A minibinder against an Alteromonadaceae lipoprotein

The starting design was a three-helix minibinder of 70 residues that laid its second helix along a hydrophobic groove in its target, a largely helical lipoprotein from Alteromonadaceae. All structures and binding effects described here were computed, not measured.

Target sequence: MNKKLLITAVLTSAFLMACSKPNPIHEAMESMGDTYKSLKQAETVADKQQLIAQLEEHVLFAKQQKVKAEDQANYDEGMEKLLGEIQAIKLALSQGNIENIKPQLKALHDIEEEYHELLGVEEH

Starting binder: DPDEELAEFERMLEEFLEADDDDDDDELEEAVLDIIMFLFVMANAANGGRPEEAWRIFERFRRRRRARRQ

Structure prediction before any mutation:
Amino acid sequence: MNKKLLITAVLTSAFLMACSKPNPIHEAMESMGDTYKSLKQAETVADKQQLIAQLEEHVLFAKQQKVKAEDQANYDEGMEKLLGEIQAIKLALSQGNIENIKPQLKALHDIEEEYHELLGVEEH
Amino acid sequence: DPDEELAEFERMLEEFLEADDDDDDDELEEAVLDIIMFLFVMANAANGGRPEEAWRIFERFRRRRRARRQ
Repeated sequence: MNKKLLITAVLTSAFLMACSKPNPIHEAMESMGDTYKSLKQAETVADKQQLIAQLEEHVLFAKQQKVKAEDQANYDEGMEKLLGEIQAIKLALSQGNIENIKPQLKALHDIEEEYHELLGVEEH
Repeated sequence: DPDEELAEFERMLEEFLEADDDDDDDELEEAVLDIIMFLFVMANAANGGRPEEAWRIFERFRRRRRARRQ
């Protein structure tokens, strides 16, 4: 019993860990989580600009993900719109408008609503 | 594995709630959070996951975050 249980646990753990070639999305998610936590501690505009540039790199890496062919166009379009808003945020920071990015935040929310409909996700 | 992806997403959001003890949220932090959430939901949907559940997890997190800031 113990050996059968140990083998099952090892195989399950190895499968979860050995899944296993880099997945750009998983790597991007971990890195962006770290970026969010670092942003909470950033004290200067220059530090915030660097963190937003890192965020952009992570999204670009995730965009390389090959997904199901039927979903690839929607995935690519969504990532392109996301990158467009990141570019708009970077521009605002370079112009000293760090405290006035409400237009960019609204644009992100509009993108989210658009893709709720495209993904067939219905809210009550 | 869609169920493990959702659990990892929820665990990451719990870490964010713990990091949000400061009430010094600005719109840039909100934008980054939205970017992260959108990427996950799109990737989850494109990989045959459960995007409705991913959105629900995200909205629950946002409600909890707002409640802590009051």

Along the binder's second helix, Leu28, Val32, Ile35, Phe38, Leu39 and Met42 met a target surface rich in leucine, isoleucine and methionine. Binder Phe9, Met12, Ile36 and Phe40 gathered around target Met29, while the binder's Phe16 lay over target Gly33, Tyr36 and Lys37. Acidic binder residues in and around the first loop paired with target Lys37, Lys40, Lys48 and Lys102. The third helix made a lighter approach, its Glu52 and Trp55 reaching the target's C-terminal region.

1. The first mutant changed glutamate 15 to tyrosine and arginine 62 to phenylalanine, and predicted binding was weaker than for the starting design. Binder Glu15 had formed a salt bridge with target Lys37. Tyrosine hydrogen-bonded to that lysine and lay against it, but offered no countercharge, and Phe62 gave up the arginine's faint contact with target His109. Losing the ion pair may have mattered, though neither substitution was tested alone.

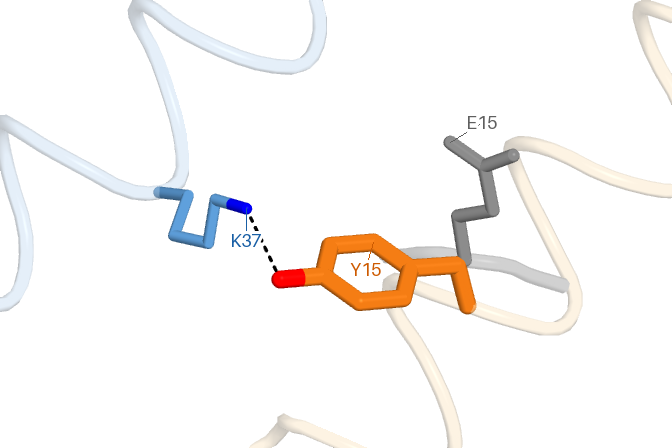
Glutamate 15 to tyrosine beside target Lys37, with the old side chain gray, the new one orange and target residues blue. In every panel, a dashed line is a polar contact in that particular model; the description keeps to bonds found in a majority of the models.

2. Alanine 31 to valine with leucine 39 to phenylalanine left predicted affinity about where it was. Val31 rested on target Ile89 and Leu105, which alanine had only grazed. Phe39 kept the leucine's contacts with target Met32 and Ala62 but exchanged Val59 for Ala28 and Met79. The groove apparently accommodated the added bulk without net benefit, and the starting design remained the running best.

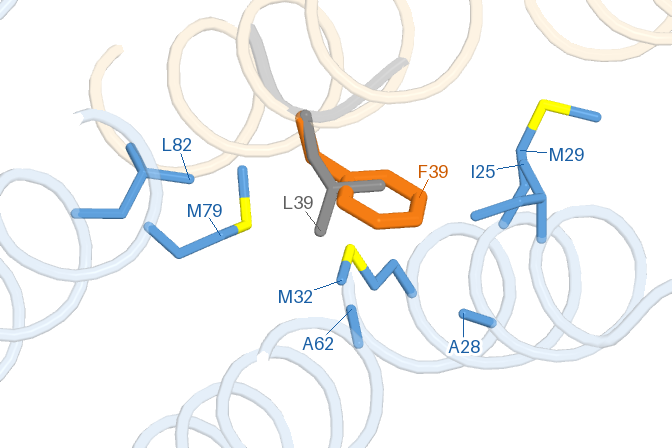
Leucine 39 to phenylalanine among target Ala28, Met32, Ala62 and Met79.

3. Predicted affinity fell on changing aspartate 25 to valine and phenylalanine 40 to methionine. Binder position 25, in the loop, went from no stable contact to brushing target Tyr36 and Lys40. Met40 retained target Met29 and added Met32, but elsewhere the salt bridge from binder Glu15 to target Lys37 disappeared. A flexible chain may have been a poor replacement for the ring, or valine may have suited the loop badly.

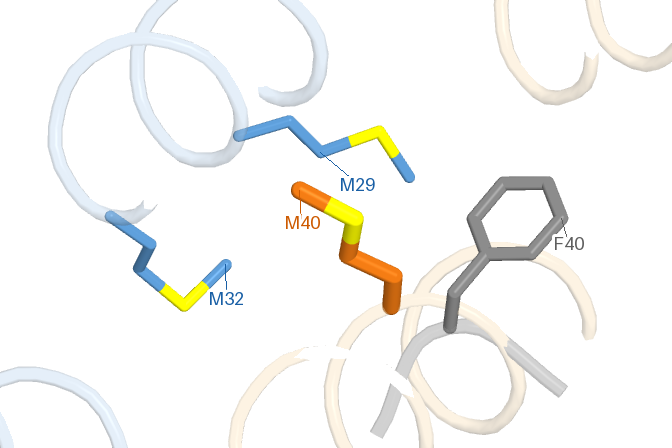
Phenylalanine 40 to methionine next to target Met29 and Met32.

4. Glutamate 52 to methionine, made alone, gave stronger predicted binding, and this mutant became the running best. On the binder's third helix, the glutamate had leaned only on target Val121, whereas methionine reached His116, Leu119, Gly120 and Glu123. An uncharged, pliable side chain probably fitted better against this end of the target, which mixes hydrophobic and acidic residues.

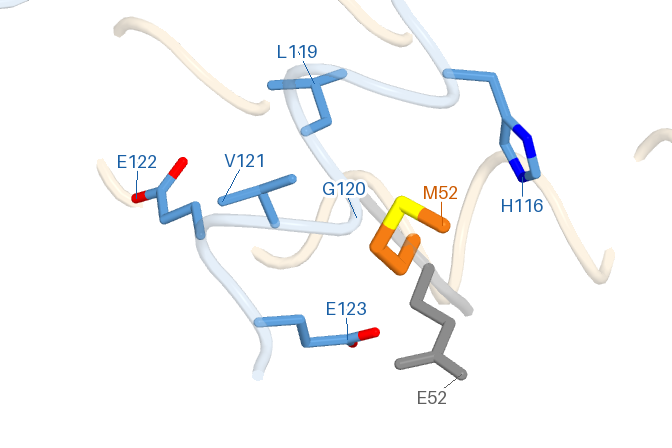
Glutamate 52 to methionine with target His116, Leu119, Val121 and Glu123.

5. With aspartate 20 to glutamate and tryptophan 55 to arginine, predicted binding weakened. In the binder's loop, Glu20 preserved the hydrogen bond to target Tyr36 and the salt bridge to Lys40, but no longer packed against that lysine. Arg55 replaced the indole's contacts with target Glu112 and His116 by a salt bridge to Glu112. Both positions lost packing, so the cost could not be assigned to either.

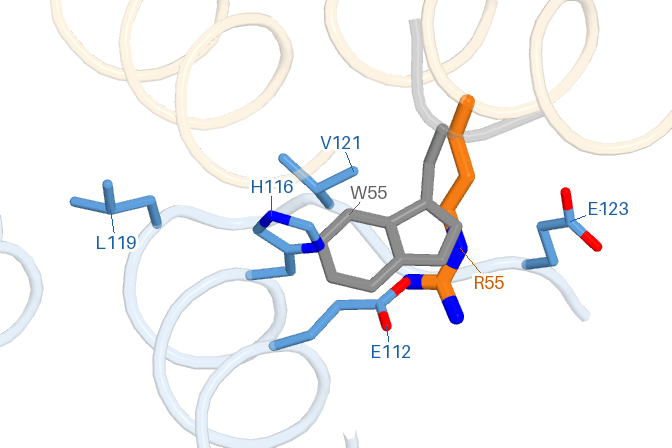
Tryptophan 55 to arginine near target Glu112, His116 and Glu123.

6. Changing alanine 46 to methionine lowered predicted affinity. Near the end of the binder's second helix, alanine had sat against target Val67 and Tyr75, close enough for a main-chain hydrogen bond with Lys68. Methionine added contact with target Asp71, but that bond was gone. The longer side chain may have held the two backbones apart.

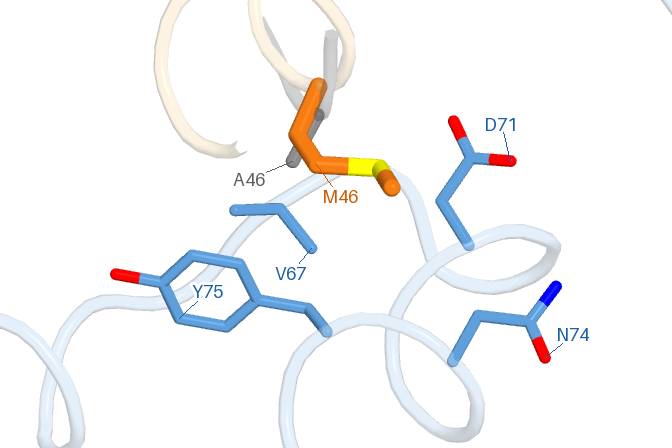
Alanine 46 to methionine beside target Val67, Asp71 and Tyr75.

7. Isoleucine 36 to valine made predicted binding much weaker. From the middle of the binder's second helix, isoleucine had touched both target Met29 and Met32, while valine reached only Met32. Hydrogen bonds from binder Glu8 to target His26 and from binder Asp34 to target His109 also vanished. Such a penalty for removing one carbon suggested that a snug fit here helped seat the wider interface.

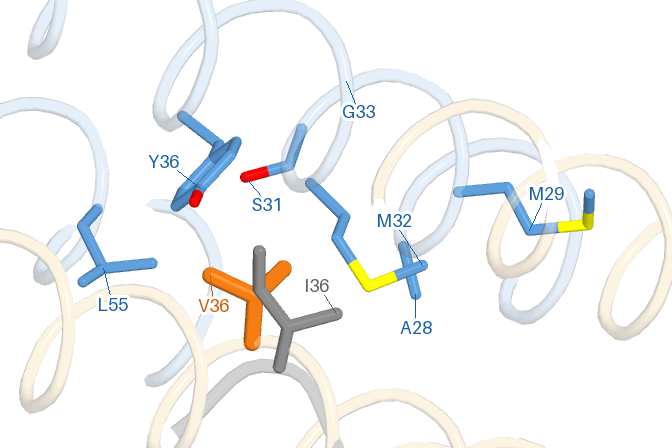
Isoleucine 36 to valine with target Met29, Met32 and Tyr36.

8. When phenylalanine 16 to tyrosine was combined with arginine 65 to leucine, predicted affinity dropped. The binder's Phe16 had covered target Gly33, Tyr36 and Lys37, but tyrosine kept only Tyr36, and Leu65 lost the arginine's marginal contact with that same residue. Perhaps the added hydroxyl stopped the ring from lying close over the glycine, although the pairing left this uncertain.

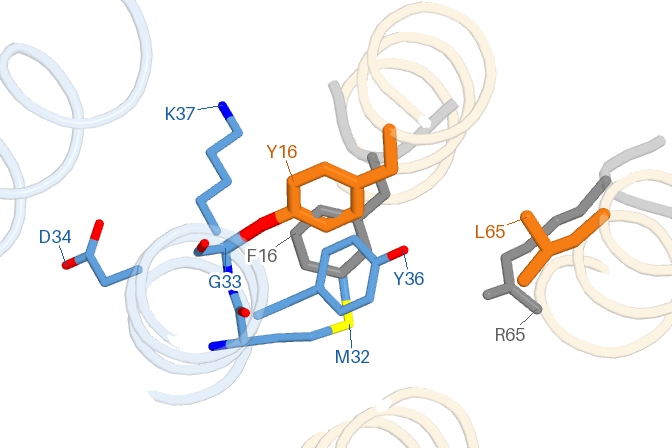
Phenylalanine 16 to tyrosine and arginine 65 to leucine around target Gly33, Tyr36 and Lys37.

9. Predicted binding was weaker for phenylalanine 40 to isoleucine with asparagine 47 to valine. Locally, both second-helix positions gained packing: Ile40 added target Ala28 to Met29, and Val47 met target Pro24 and Ile25 where asparagine had skimmed Val67. However, binder Ile36 lost target Met29 and binder Leu39 lost target Ala62, so the new contacts may have come at their neighbours' expense.

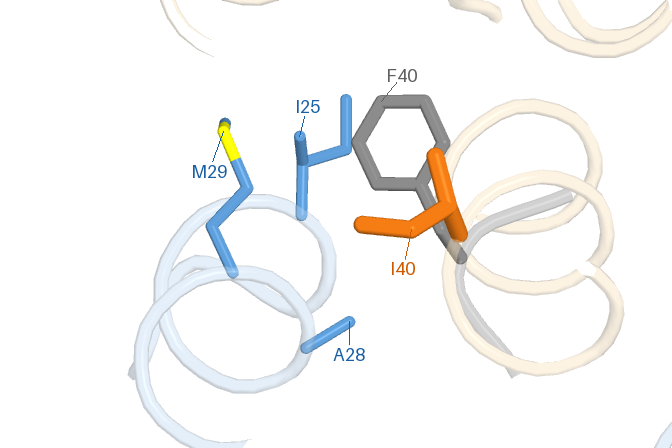
Phenylalanine 40 to isoleucine near target Ile25, Ala28 and Met29.

10. Alanine 19 to glutamate together with alanine 31 to histidine brought a steep fall in predicted affinity. Binder position 19 stayed at the fringe of the interface. His31 reached much farther than alanine, hydrogen-bonding to target Glu85 and pressing against Ile89, Ile101, Gln104 and Leu105. Burying a polar ring among mostly aliphatic residues plausibly cost more than the bond repaid, though Glu19 could have contributed.

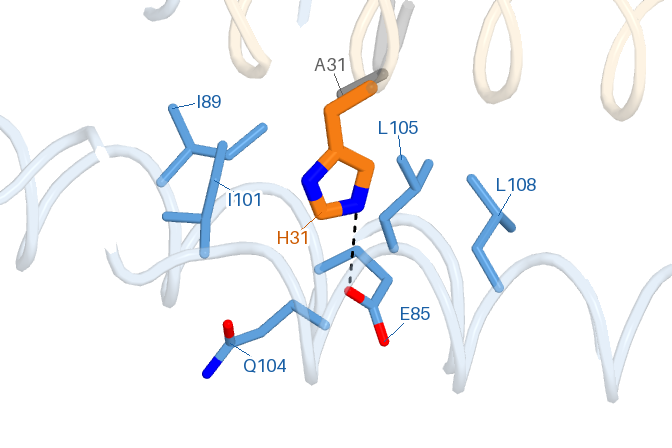
Alanine 31 to histidine among target Glu85, Ile89, Ile101 and Leu105.

11. The mutant carrying glutamate 29 to methionine and proline 51 to methionine had far weaker predicted binding. Binder position 29 surrendered its salt bridge to target Lys40 and instead lay along Tyr36, Leu39 and Lys40. Position 51 touched target Leu119 both before and after. Proline often helps define the start of a helix, so its removal may have loosened the binder's third helix, but this mutant could not separate the two effects.

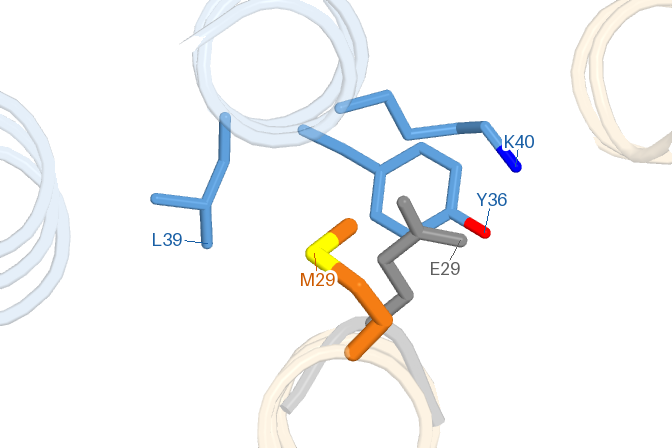
Glutamate 29 to methionine beside target Tyr36, Leu39 and Lys40.

12. Predicted affinity rose with leucine 39 to valine and asparagine 47 to leucine, and both joined Met52 in the running best. Val39 kept target Met32 and Met79 while letting go of Ala62. Leu47 settled against target Gln65 and Val67, where asparagine had made only glancing contact with the valine. Better hydrophobic cover at the helix end was one possible cause, and an easier fit for the smaller Val39 was another.

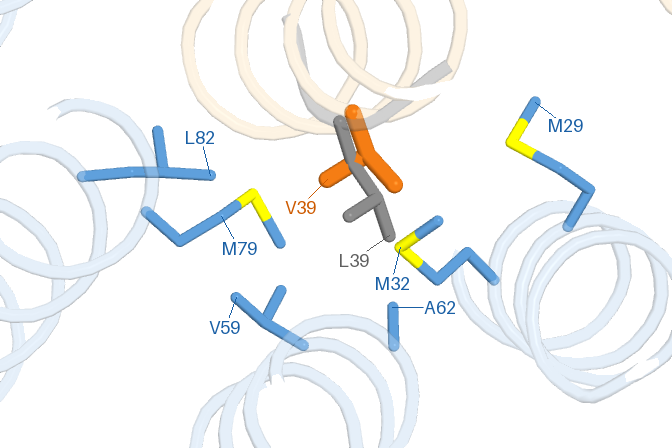
Leucine 39 to valine among target Met32, Ala62 and Met79.

13. Glutamate 5 to tyrosine plus arginine 65 to phenylalanine greatly weakened predicted binding. Neither ring found a real seat: binder position 5 went from grazing target His26 to grazing Asn23, and position 65 stayed at the edge of target Tyr36. Elsewhere, binder Glu27 lost its hydrogen bond to the backbone of target Lys102, but other polar contacts appeared. The contacts did not explain so large a loss.

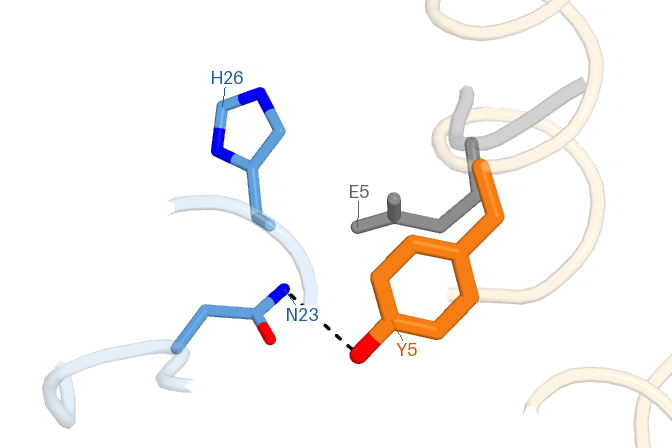
Glutamate 5 to tyrosine near target Asn23 and His26.

14. On changing methionine 12 to glutamate, predicted affinity fell sharply. From the binder's first helix, Met12 had helped enclose target Met29. Glutamate abandoned that contact and hydrogen-bonded to target His26, with its carboxylate close to target Glu30. Lost hydrophobic packing and repulsion between like charges probably both counted against it.

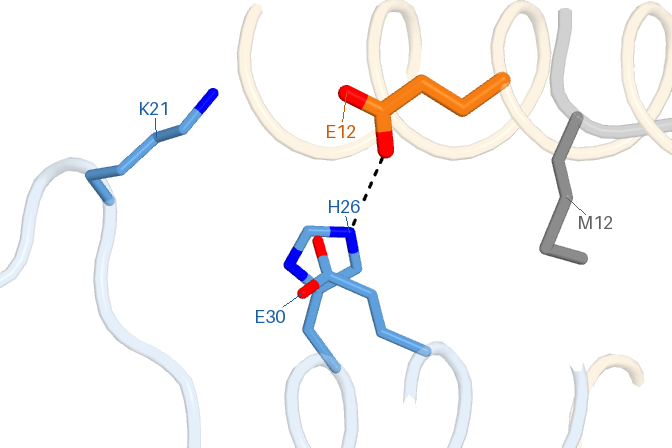
Methionine 12 to glutamate near target Lys21, His26 and Glu30, with the old binder laid onto the new pose.

15. Alanine 43 to methionine with tryptophan 55 to arginine strengthened predicted binding, and both were carried into the running best. Binder Ala43 had touched only target Ile25, whereas methionine extended among Pro24, Ile25, Ala28, Ala62 and Tyr75. Arg55 traded the tryptophan's packing on target Glu112 and His116 for salt bridges to Glu112 and Glu123. Since Arg55 had also appeared in mutant 5, where predicted affinity fell, filling the pocket seemed the likelier source of the gain, though neither substitution was isolated.

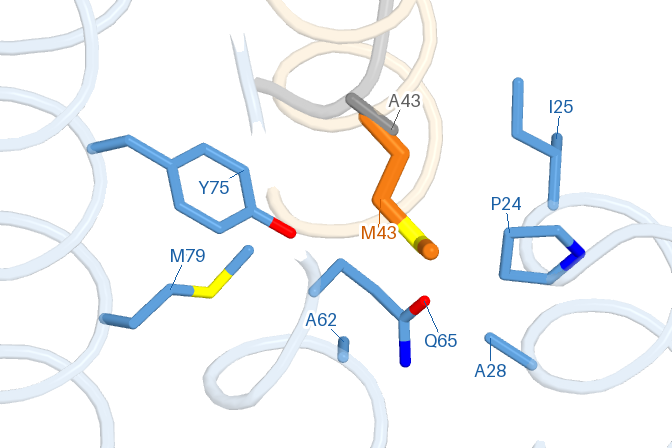
Alanine 43 to methionine among target Pro24, Ile25, Ala28, Ala62 and Tyr75.

16. Glutamate 8 to aspartate made no appreciable difference to predicted binding and was not kept. The shorter acid on the binder's first helix still hydrogen-bonded to target His26, which suggested that either length would serve. The salt bridge from binder Asp24 to target Lys40 disappeared without evident cost.

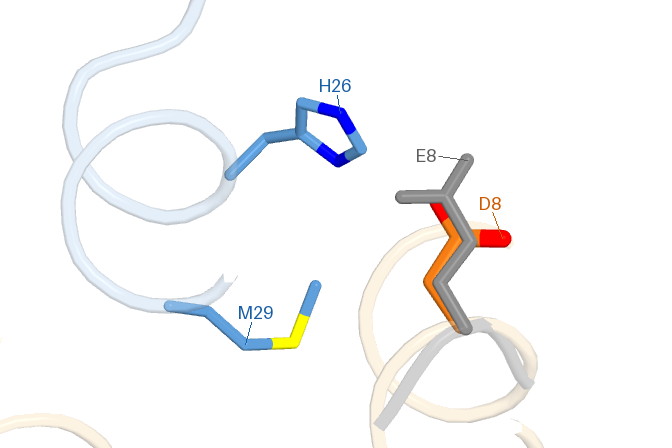
Glutamate 8 to aspartate beside target His26 and Met29.

17. Predicted binding became much weaker with phenylalanine 40 to arginine. The binder's ring had rested on target Ile25 and Met29. Arginine stayed against Met29 and hydrogen-bonded to its backbone but lost Ile25, and binder Glu15 and Phe16 both released target Lys37. A charged group in this hydrophobic cluster was probably costly to bury and may have disturbed the first helix.

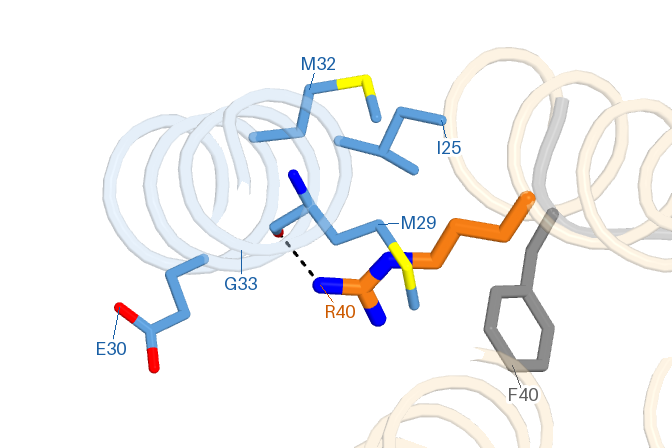
Phenylalanine 40 to arginine with target Ile25, Met29 and Glu30.

18. Glutamate 29 to methionine, this time alone, left predicted affinity essentially unchanged, and the running best kept its glutamate. Both side chains lay against target Tyr36, Leu39 and Lys40, so the lost salt bridge to Lys40 appeared dispensable. That pointed to the replacement of binder Pro51 as the main liability in mutant 11, with the caveat that the binder had changed in between.

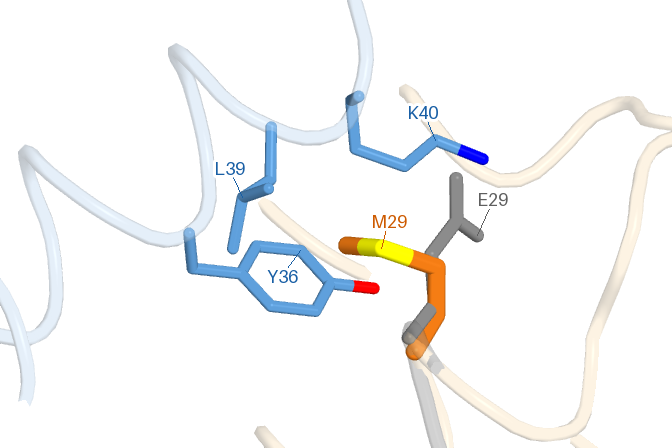
Glutamate 29 to methionine against target Tyr36, Leu39 and Lys40.

The best design overall was mutant 15, whose predicted binding was far stronger than that of the start and whose interface was modelled with confidence. It carried leucine 39 to valine, alanine 43 to methionine, asparagine 47 to leucine, glutamate 52 to methionine and tryptophan 55 to arginine.

Final binder: DPDEELAEFERMLEEFLEADDDDDDDELEEAVLDIIMFVFVMMNAALGGRPMEARRIFERFRRRRRARRQ

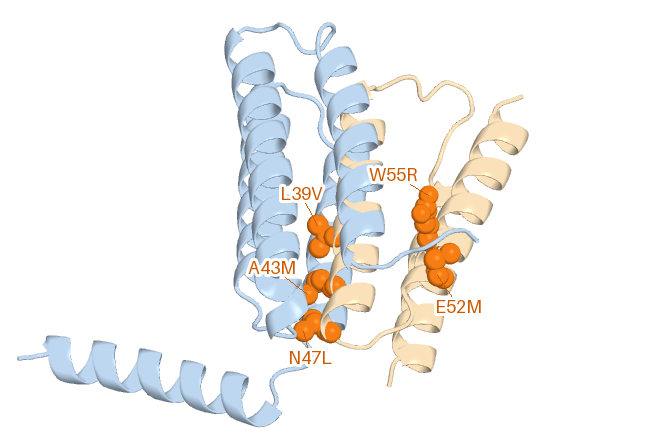
The final complex, with the target pale blue, the binder pale orange and the side chains that differ from the start as orange spheres.

For this target, the predictions favored a continuous hydrophobic face on the binder's second helix, built on Leu28, Val32, Ile35, Phe38 and Met42 and extended by Met43 and Leu47. Around target Met29 and the helix bearing it, they favored binder Met12, Phe16, the full length of Ile36, and Phe40. Binder position 39 accepted hydrophobic residues of several sizes, while position 46 did better as alanine than as methionine. At the edges, the preferred design set acids against the target's lysines and presented Pro51, Met52 and Arg55 to its partly hydrophobic, partly acidic C-terminal region.

The clearest things to avoid were charge at binder positions 12 and 40, a shorter side chain at 36 and bulk at 46. Paired substitutions also cast doubt on histidine at 31, tyrosine at 15 or 16, aromatic rings at the periphery and the removal of Pro51. Gains in predicted affinity accompanied nonpolar side chains reaching more of the target's surface, whereas new hydrogen bonds did not make up for disturbing the hydrophobic centre.